# Replacements in a minibinder against argininosuccinate lyase

The target is a bacterial argininosuccinate lyase.

Target sequence: MRAIPALKGGLFVLLAISASAGPALAEDLTFTLNNATGAAVTEFYLSPANVDDWEENLLGNDALPAGTATDVTVADGRTTCLYDIKTVFKDGDEVDDRGIDLCQLGAYTIHE

Starting binder sequence: RKYNITIMSKKEAEDMQNFLEDVLQNPEGAEEKMEKYMKKLSKSKIITMRVFAKEEFKDHPKLLKIFEKVYEKMMSQ

Modelled complex:
Amino acid sequence: MRAIPALKGGLFVLLAISASAGPALAEDLTFTLNNATGAAVTEFYLSPANVDDWEENLLGNDALPAGTATDVTVADGRTTCLYDIKTVFKDGDEVDDRGIDLCQLGAYTIHE
Amino acid sequence: RKYNITIMSKKEAEDMQNFLEDVLQNPEGAEEKMEKYMKKLSKSKIITMRVFAKEEFKDHPKLLKIFEKVYEKMMSQ
């Protein structure tokens, strides 16, 4: 009887990237949110840079504990890259970060 | 309270995670490999790397201990 290792991290399938030069598609944007602080993140918001309103809390009812990370997927059907980010911590502190290019973003790390 | 933000591109994040996976699969000389890699990074990116390393090495406490040793060395410089 063999233990199957948990499927974690690393996607080793290097498929040929078909650079199909079609019209701009509404691709999902993904990145890692790293909480490298001593406080839990309780709320996390994204809004396109040209929209002056925060949208839904992407953490829902969950918190991102201190020293942990999660993958964030933005599937809002848009083709824009620039987003504003608001992060709210359990102690009530907030960080606003504007004009972040989510099309290029791999990891967004908050630290003290 | 002061929070700082470090941004890594998709390519940088992939390169860092691939490095950690390579160390996991080829642990001989891990300390030297980690030290050489971290010397090229800013301290803020080394902080990011630690979060990735805790996940990658979660089932390999010997490698995690080596990582934390090198981390402390780099952060003290």

All structures and binding changes described here are computational predictions rather than observations.

## Step 1: p.Tyr3Ile and p.Thr6Ile

The starting design is the first template. Its loop residue Tyr3 rests against target Thr37, Phe89, Asp93, Val95, Ile110 and Glu112. Its strand residue Thr6 hydrogen-bonds to target His111 and pairs backbones with Thr109.

Together, p.Tyr3Ile and p.Thr6Ile make predicted binding no different, and the template stays. Ile3 keeps only the nonpolar partners, Phe89, Val95 and Ile110. Ile6 retains the backbone pairing and trades the His111 bond for packing on Thr109, while binder Ile5 loses target Val95. Gains and losses may cancel.

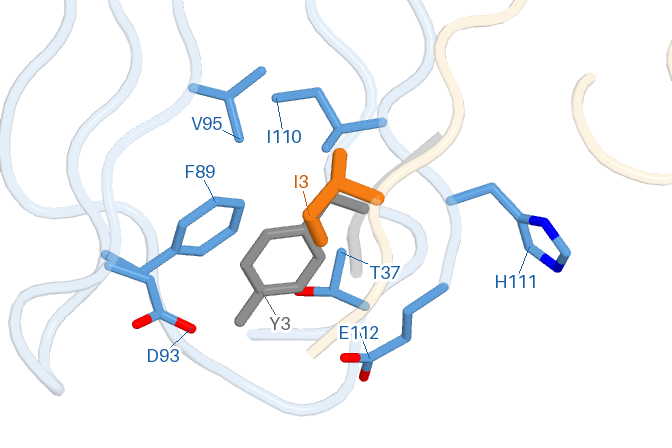
The p.Tyr3Ile site near target Phe89, Val95 and Ile110, with the old side chain gray, the new one orange and target residues blue. The close-ups each come from a single predicted structure, whose polar contacts are dashed; the description keeps to bonds found in a majority of the models.

## Step 2: p.Ile5Lys and p.Ile47Leu

Ile5, on the binder's strand, packs against target Val95, Tyr108 and Ile110. Ile47, in the third helix, lies against target His111.

For p.Ile5Lys with p.Ile47Leu, predicted binding is steady, so neither is kept. Lys5 still touches Tyr108 and forms a salt bridge with target Asp97, which may offset the lost hydrophobic packing. Leu47 preserves the His111 contact.

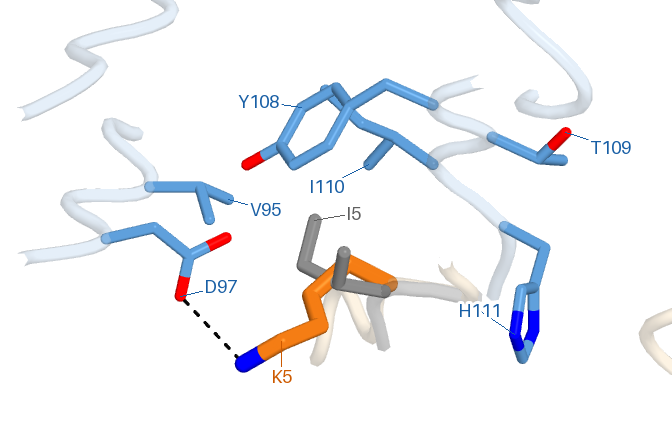
The p.Ile5Lys site with target Val95, Asp97, Tyr108 and Ile110.

## Step 3: p.Tyr3Leu

Binder Tyr3 spans the target's hydrophobic Phe89, Val95 and Ile110 and their polar neighbors.

Taken alone, p.Tyr3Leu is worth a look because it improves predicted binding, and this design becomes the template. Leu3 packs on just Phe89 and Val95, while binder Arg1 gains packing on target Glu112 and binder Val51 reaches target Ala36. A smaller side chain may let the surrounding interface settle more closely.

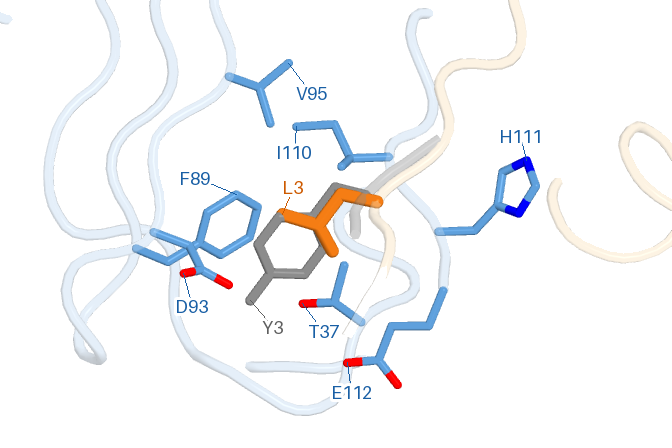
The p.Tyr3Leu site with target Phe89, Asp93, Val95 and Ile110.

## Step 4: p.Ile7Gln and p.Ser44Leu

In this template, the binder's strand residue Ile7 packs on target Ile100 and Leu105. Ser44, in the third helix, only grazes target His111.

Given p.Ile7Gln and p.Ser44Leu, predicted binding drops, and both are discarded. Gln7 keeps the same partners and Leu44 remains marginal, but binder Thr48 stops packing on target Thr109. The helix may sit less well, although the loss cannot be assigned to either replacement.

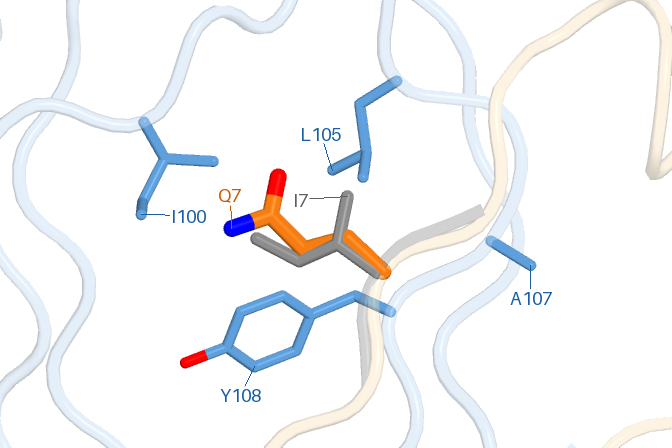
The p.Ile7Gln site with target Ile100, Leu105 and Tyr108.

## Step 5: p.Arg1Ile

Arg1, at the binder's amino terminus, forms salt bridges with target Asp91, Asp93 and Glu112.

The modeled complex suggests that p.Arg1Ile does not change binding, and the template stands. Ile1 has no charge and merely packs on Glu112. Binder Ile7 shifts from target Ile100 to Tyr108, and binder Val51 loses target Ala36 and Ala69. Salt bridges at a chain end may contribute little because water competes for the charges.

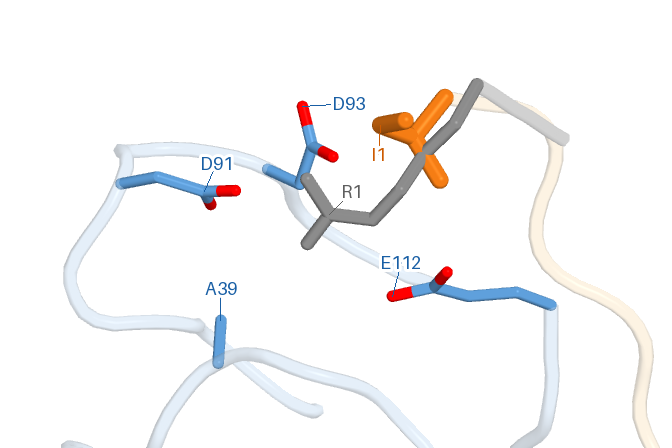
The p.Arg1Ile site with target Asp91, Asp93 and Glu112.

## Step 6: p.Lys2Leu and p.Met8Arg

The binder's loop residue Lys2 brushes target His111 and Glu112. Met8, on the binder's strand, makes backbone hydrogen bonds with target Gly106 and Ala107.

Combining p.Lys2Leu with p.Met8Arg makes predicted binding much weaker, and the pair is dropped. The model cannot place this binder reliably, so no new contacts can be described. A long, charged arginine may disturb the strand pairing, but an effect of Leu2 cannot be excluded.

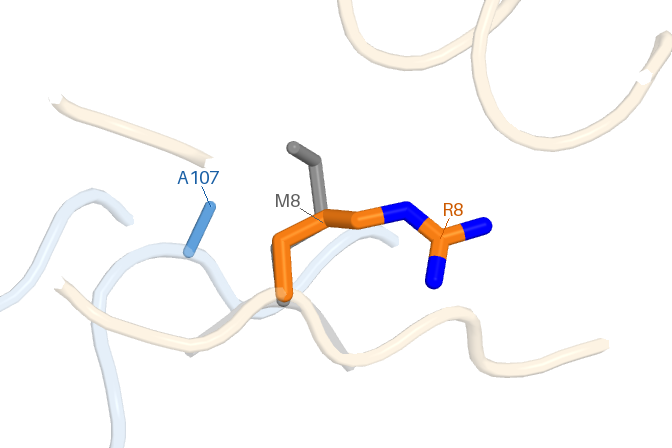
The p.Met8Arg site beside target Ala107.

## Step 7: p.Asn18Asp

Asn18, in the binder's first helix, has no persistent contact with the target.

For p.Asn18Asp, computed binding is steady, and the template is retained. Asp18 also finds no lasting partner, so the added negative charge probably lies too far from the interface to matter.

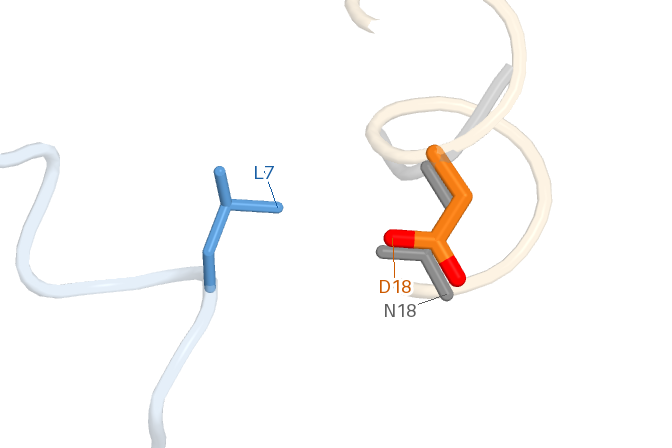
The p.Asn18Asp site with target Leu7.

## Step 8: p.Lys2Arg

Binder Lys2 sits at the fringe of the interface, scarcely meeting target His111 and Glu112.

The conservative p.Lys2Arg is informative because it does not move predicted binding, and it is not adopted. Arg2 is just as peripheral, which suggests that the two positive side chains are interchangeable here.

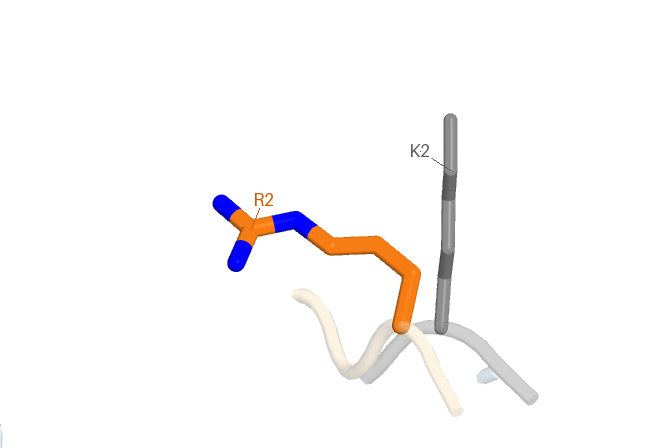
The p.Lys2Arg site, with no target residue near enough to be drawn.

## Step 9: p.Ile47Asn

Binder Ile47 sets a branched hydrocarbon side chain against the ring of target His111.

Given p.Ile47Asn, predicted binding drops sharply, so the template keeps isoleucine. Asn47 holds no stable target contact, and new packing between binder Met8 and target Ala107 does not compensate. Since leucine preserves the contact in step 2, the likely requirement is a nonpolar surface to cover the histidine.

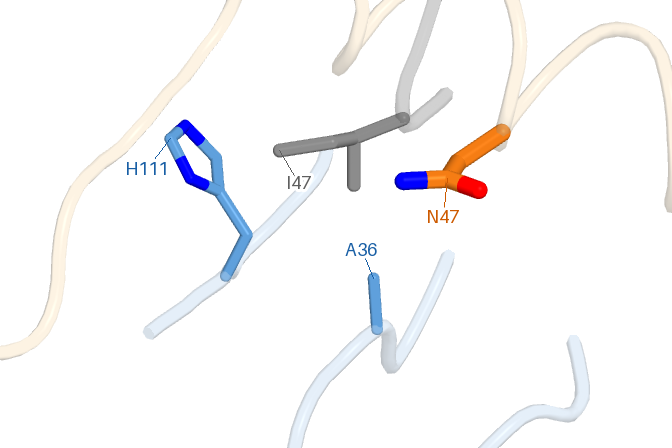
The p.Ile47Asn site with target Ala36 and His111.

## Step 10: p.Leu3Asn

Binder Leu3 makes hydrophobic contact with target Phe89 and Val95.

According to the modeled complex, p.Leu3Asn leaves binding unchanged, and leucine stays. Asn3 hydrogen-bonds to target Asp93 and packs on Val95 and Ile110. Binder Arg1 adds packing on Phe89 and Asp93, along with a backbone-mediated hydrogen bond to the latter. This mixed patch seems to accept a compact side chain whether polar or nonpolar.

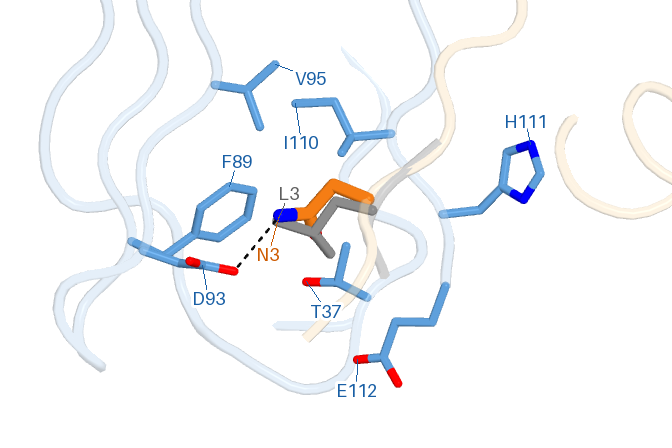
The p.Leu3Asn site with target Phe89, Asp93, Val95 and Ile110.

## Step 11: p.Ile7Trp

Binder Ile7 lies against the target's aliphatic Ile100 and Leu105.

Introducing p.Ile7Trp makes predicted binding weaker, and it is set aside. Despite its size, Trp7 touches only Leu105. The rigid indole ring probably fits poorly in the space beside the paired strands.

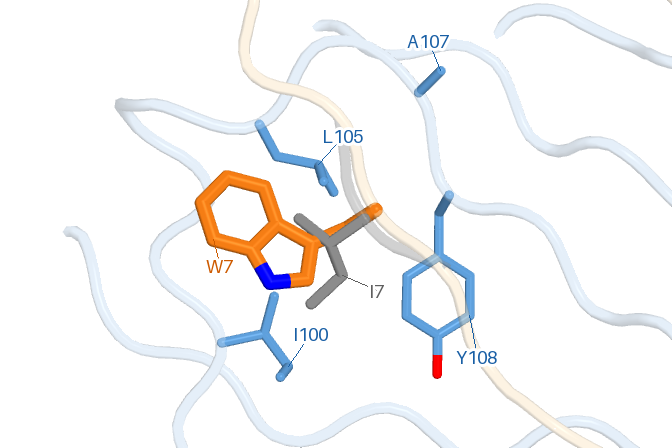
The p.Ile7Trp site with target Ile100, Leu105 and Tyr108.

## Step 12: p.Ile7Gln and p.Met8Leu

Binder Ile7 touches target Ile100 and Leu105, while its neighbor Met8 bonds through its backbone to target Gly106 and Ala107.

For p.Ile7Gln with p.Met8Leu, predicted binding is higher, and both enter the template. Gln7 retains only Leu105. Leu8 keeps the backbone bonds and adds packing on Ala107. That packing is a plausible source of the gain, particularly as Gln7 accompanies a loss in step 4, but neither replacement is tested alone.

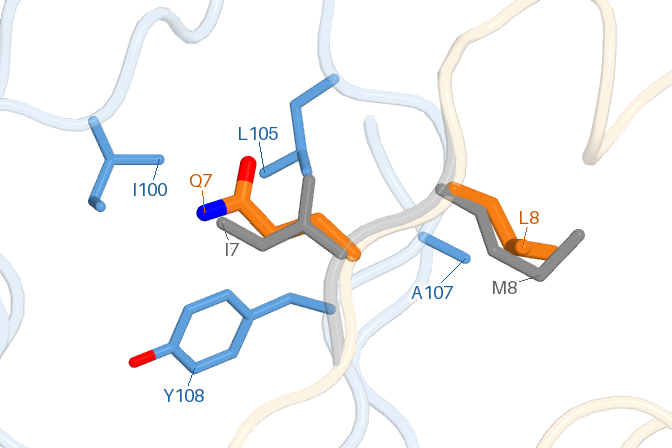
The p.Met8Leu and p.Ile7Gln sites with target Ile100, Leu105, Ala107 and Tyr108.

## Step 13: p.Leu8Phe

Binder Leu8 both packs on target Ala107 and pairs with the backbone of Gly106 and Ala107.

The aromatic replacement p.Leu8Phe deserves attention because it greatly impairs predicted binding, so leucine remains. Phe8 makes the same local contacts, yet binder Val51 loses target Ala36, Thr68 and Ala69. The larger ring may wedge the third helix away from the target.

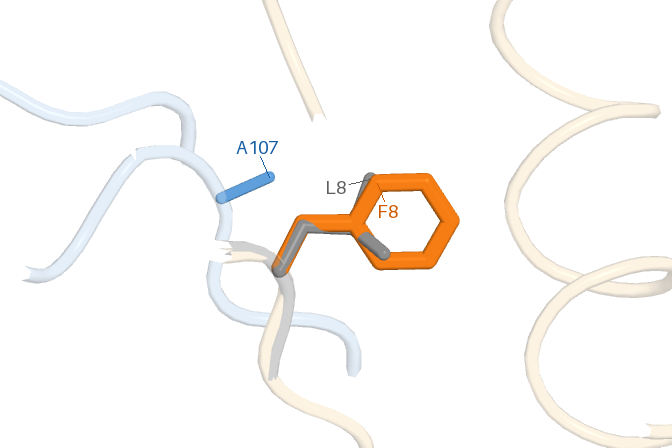
The p.Leu8Phe site beside target Ala107.

## Step 14: p.Gln25Asn

Gln25, in the binder's first helix, does not consistently touch the target.

Given p.Gln25Asn, predicted binding stays level, and the template is unchanged. Asn25 likewise has no regular partner, and the loss of contact between binder Val51 and target Ala69 carries no evident cost. Shortening an amide side chain away from the interface appears harmless.

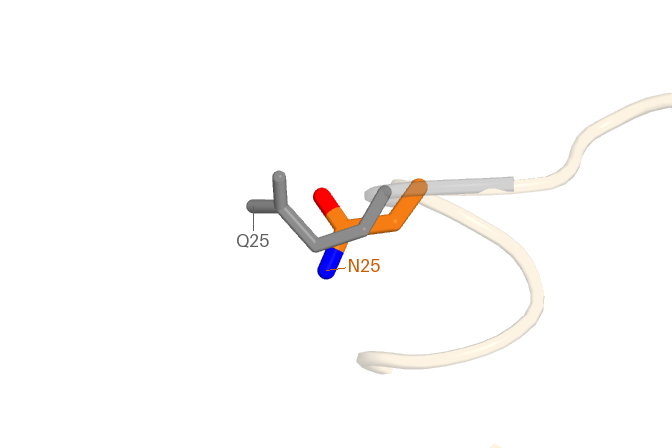
The p.Gln25Asn site, with no target residue close enough to appear.

## Step 15: p.Gln7Gly and p.Phe52Met

Binder Gln7 packs on target Leu105. Phe52, in the binder's third helix, rests on target Thr32 and Ala107.

The modeled complex suggests that p.Gln7Gly with p.Phe52Met loosens binding, and neither is carried forward. Gly7 only skims Leu105 and Ala107, and Met52 has no dependable contact. Both sites lose packing, and glycine may also make the strand too flexible, so either replacement could be responsible.

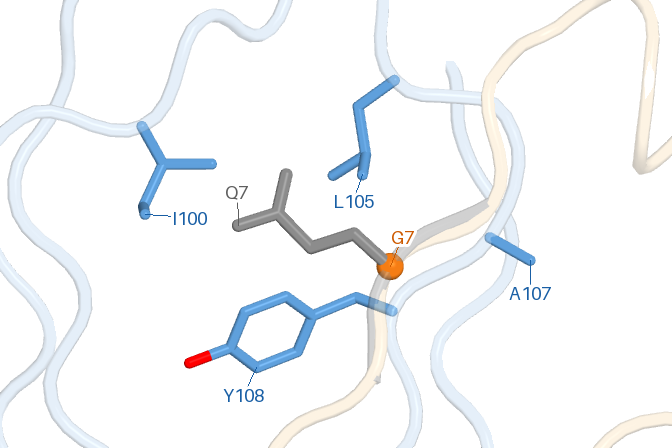
The p.Gln7Gly site with target Ile100, Leu105 and Ala107.

## Step 16: p.Phe52Trp

The ring of binder Phe52 covers the small side chains of target Thr32 and Ala107.

On its own, p.Phe52Trp makes predicted binding stronger and gives a new template. Trp52 keeps both partners and adds packing and a hydrogen bond with target Asn34. Its broader ring and donor nitrogen probably suit this partly polar surface. These gains apparently outweigh the packing lost by binder Lys10, Thr48 and Val51 on target Gly106, Thr109 and Asn34, respectively.

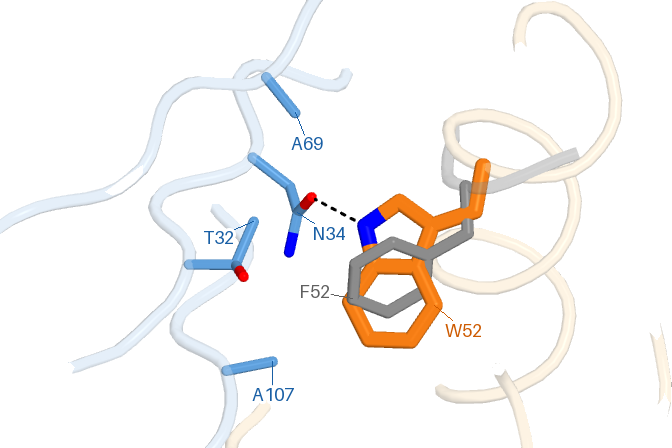
The p.Phe52Trp site with target Thr32, Asn34, Ala69 and Ala107.

## Step 17: p.Thr6Asn

Binder Thr6 pairs with the backbone of target Thr109 and hydrogen-bonds to His111.

For p.Thr6Asn, predicted binding is steady, so threonine is retained. Asn6 keeps the backbone pairing but loses the bond to His111, which binder Ser44 now supplies. Binder Gln17 also touches target Met1. As in step 1, the side-chain bond at position 6 appears replaceable.

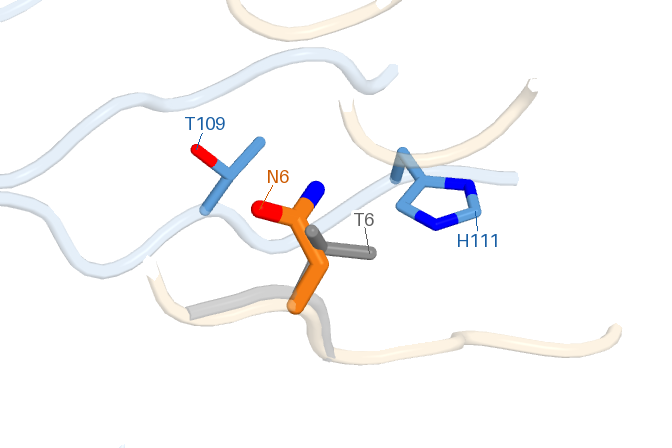
The p.Thr6Asn site with target Thr109 and His111.

## The final design and what the target favors

The best design is the template from step 16, carrying p.Tyr3Leu, p.Ile7Gln, p.Met8Leu and p.Phe52Trp. It is predicted to bind far more strongly than the starting design, and its interface is modeled with confidence.

Final binder sequence: RKLNITQLSKKEAEDMQNFLEDVLQNPEGAEEKMEKYMKKLSKSKIITMRVWAKEEFKDHPKLLKIFEKVYEKMMSQ

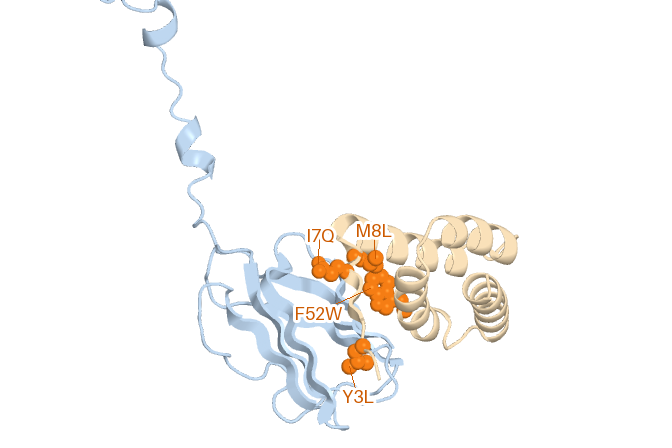
The whole final complex, with the target pale blue, the binder pale orange and side chains that differ from the start shown as orange spheres.

The predictions favor a binder that pairs a strand with the target segment from Gly106 to His111, using the backbones of binder positions 4, 6 and 8. Binder Ile5 packs alongside on target Val95, Tyr108 and Ile110. Binder Lys10, never varied here, extends the hydrogen bonding to the backbone of target Thr30, Gln104 and Leu105.

Along this stretch, moderate size is preferred. Binder position 3 favors compact leucine or asparagine over tyrosine beside target Phe89, Asp93 and Val95. Position 7 accommodates isoleucine or glutamine against target Leu105, and position 8 is best served by leucine on target Ala107, a choice tested together with Gln7.

The binder's third helix supplies the other main contact surface. There the predictions favor an aliphatic residue at position 47 to cover target His111, and tryptophan at position 52 to span target Thr32, Asn34 and Ala107. Binder positions 1, 6, 18 and 25 tolerate the replacements tried, and position 2 accepts either lysine or arginine.

The clearest choices to avoid are phenylalanine at binder position 8, asparagine at 47 and tryptophan at 7. Arg8 with Leu2, Gly7 with Met52, and Gln7 with Leu44 are also predicted to weaken binding, though the evidence applies only to those pairs.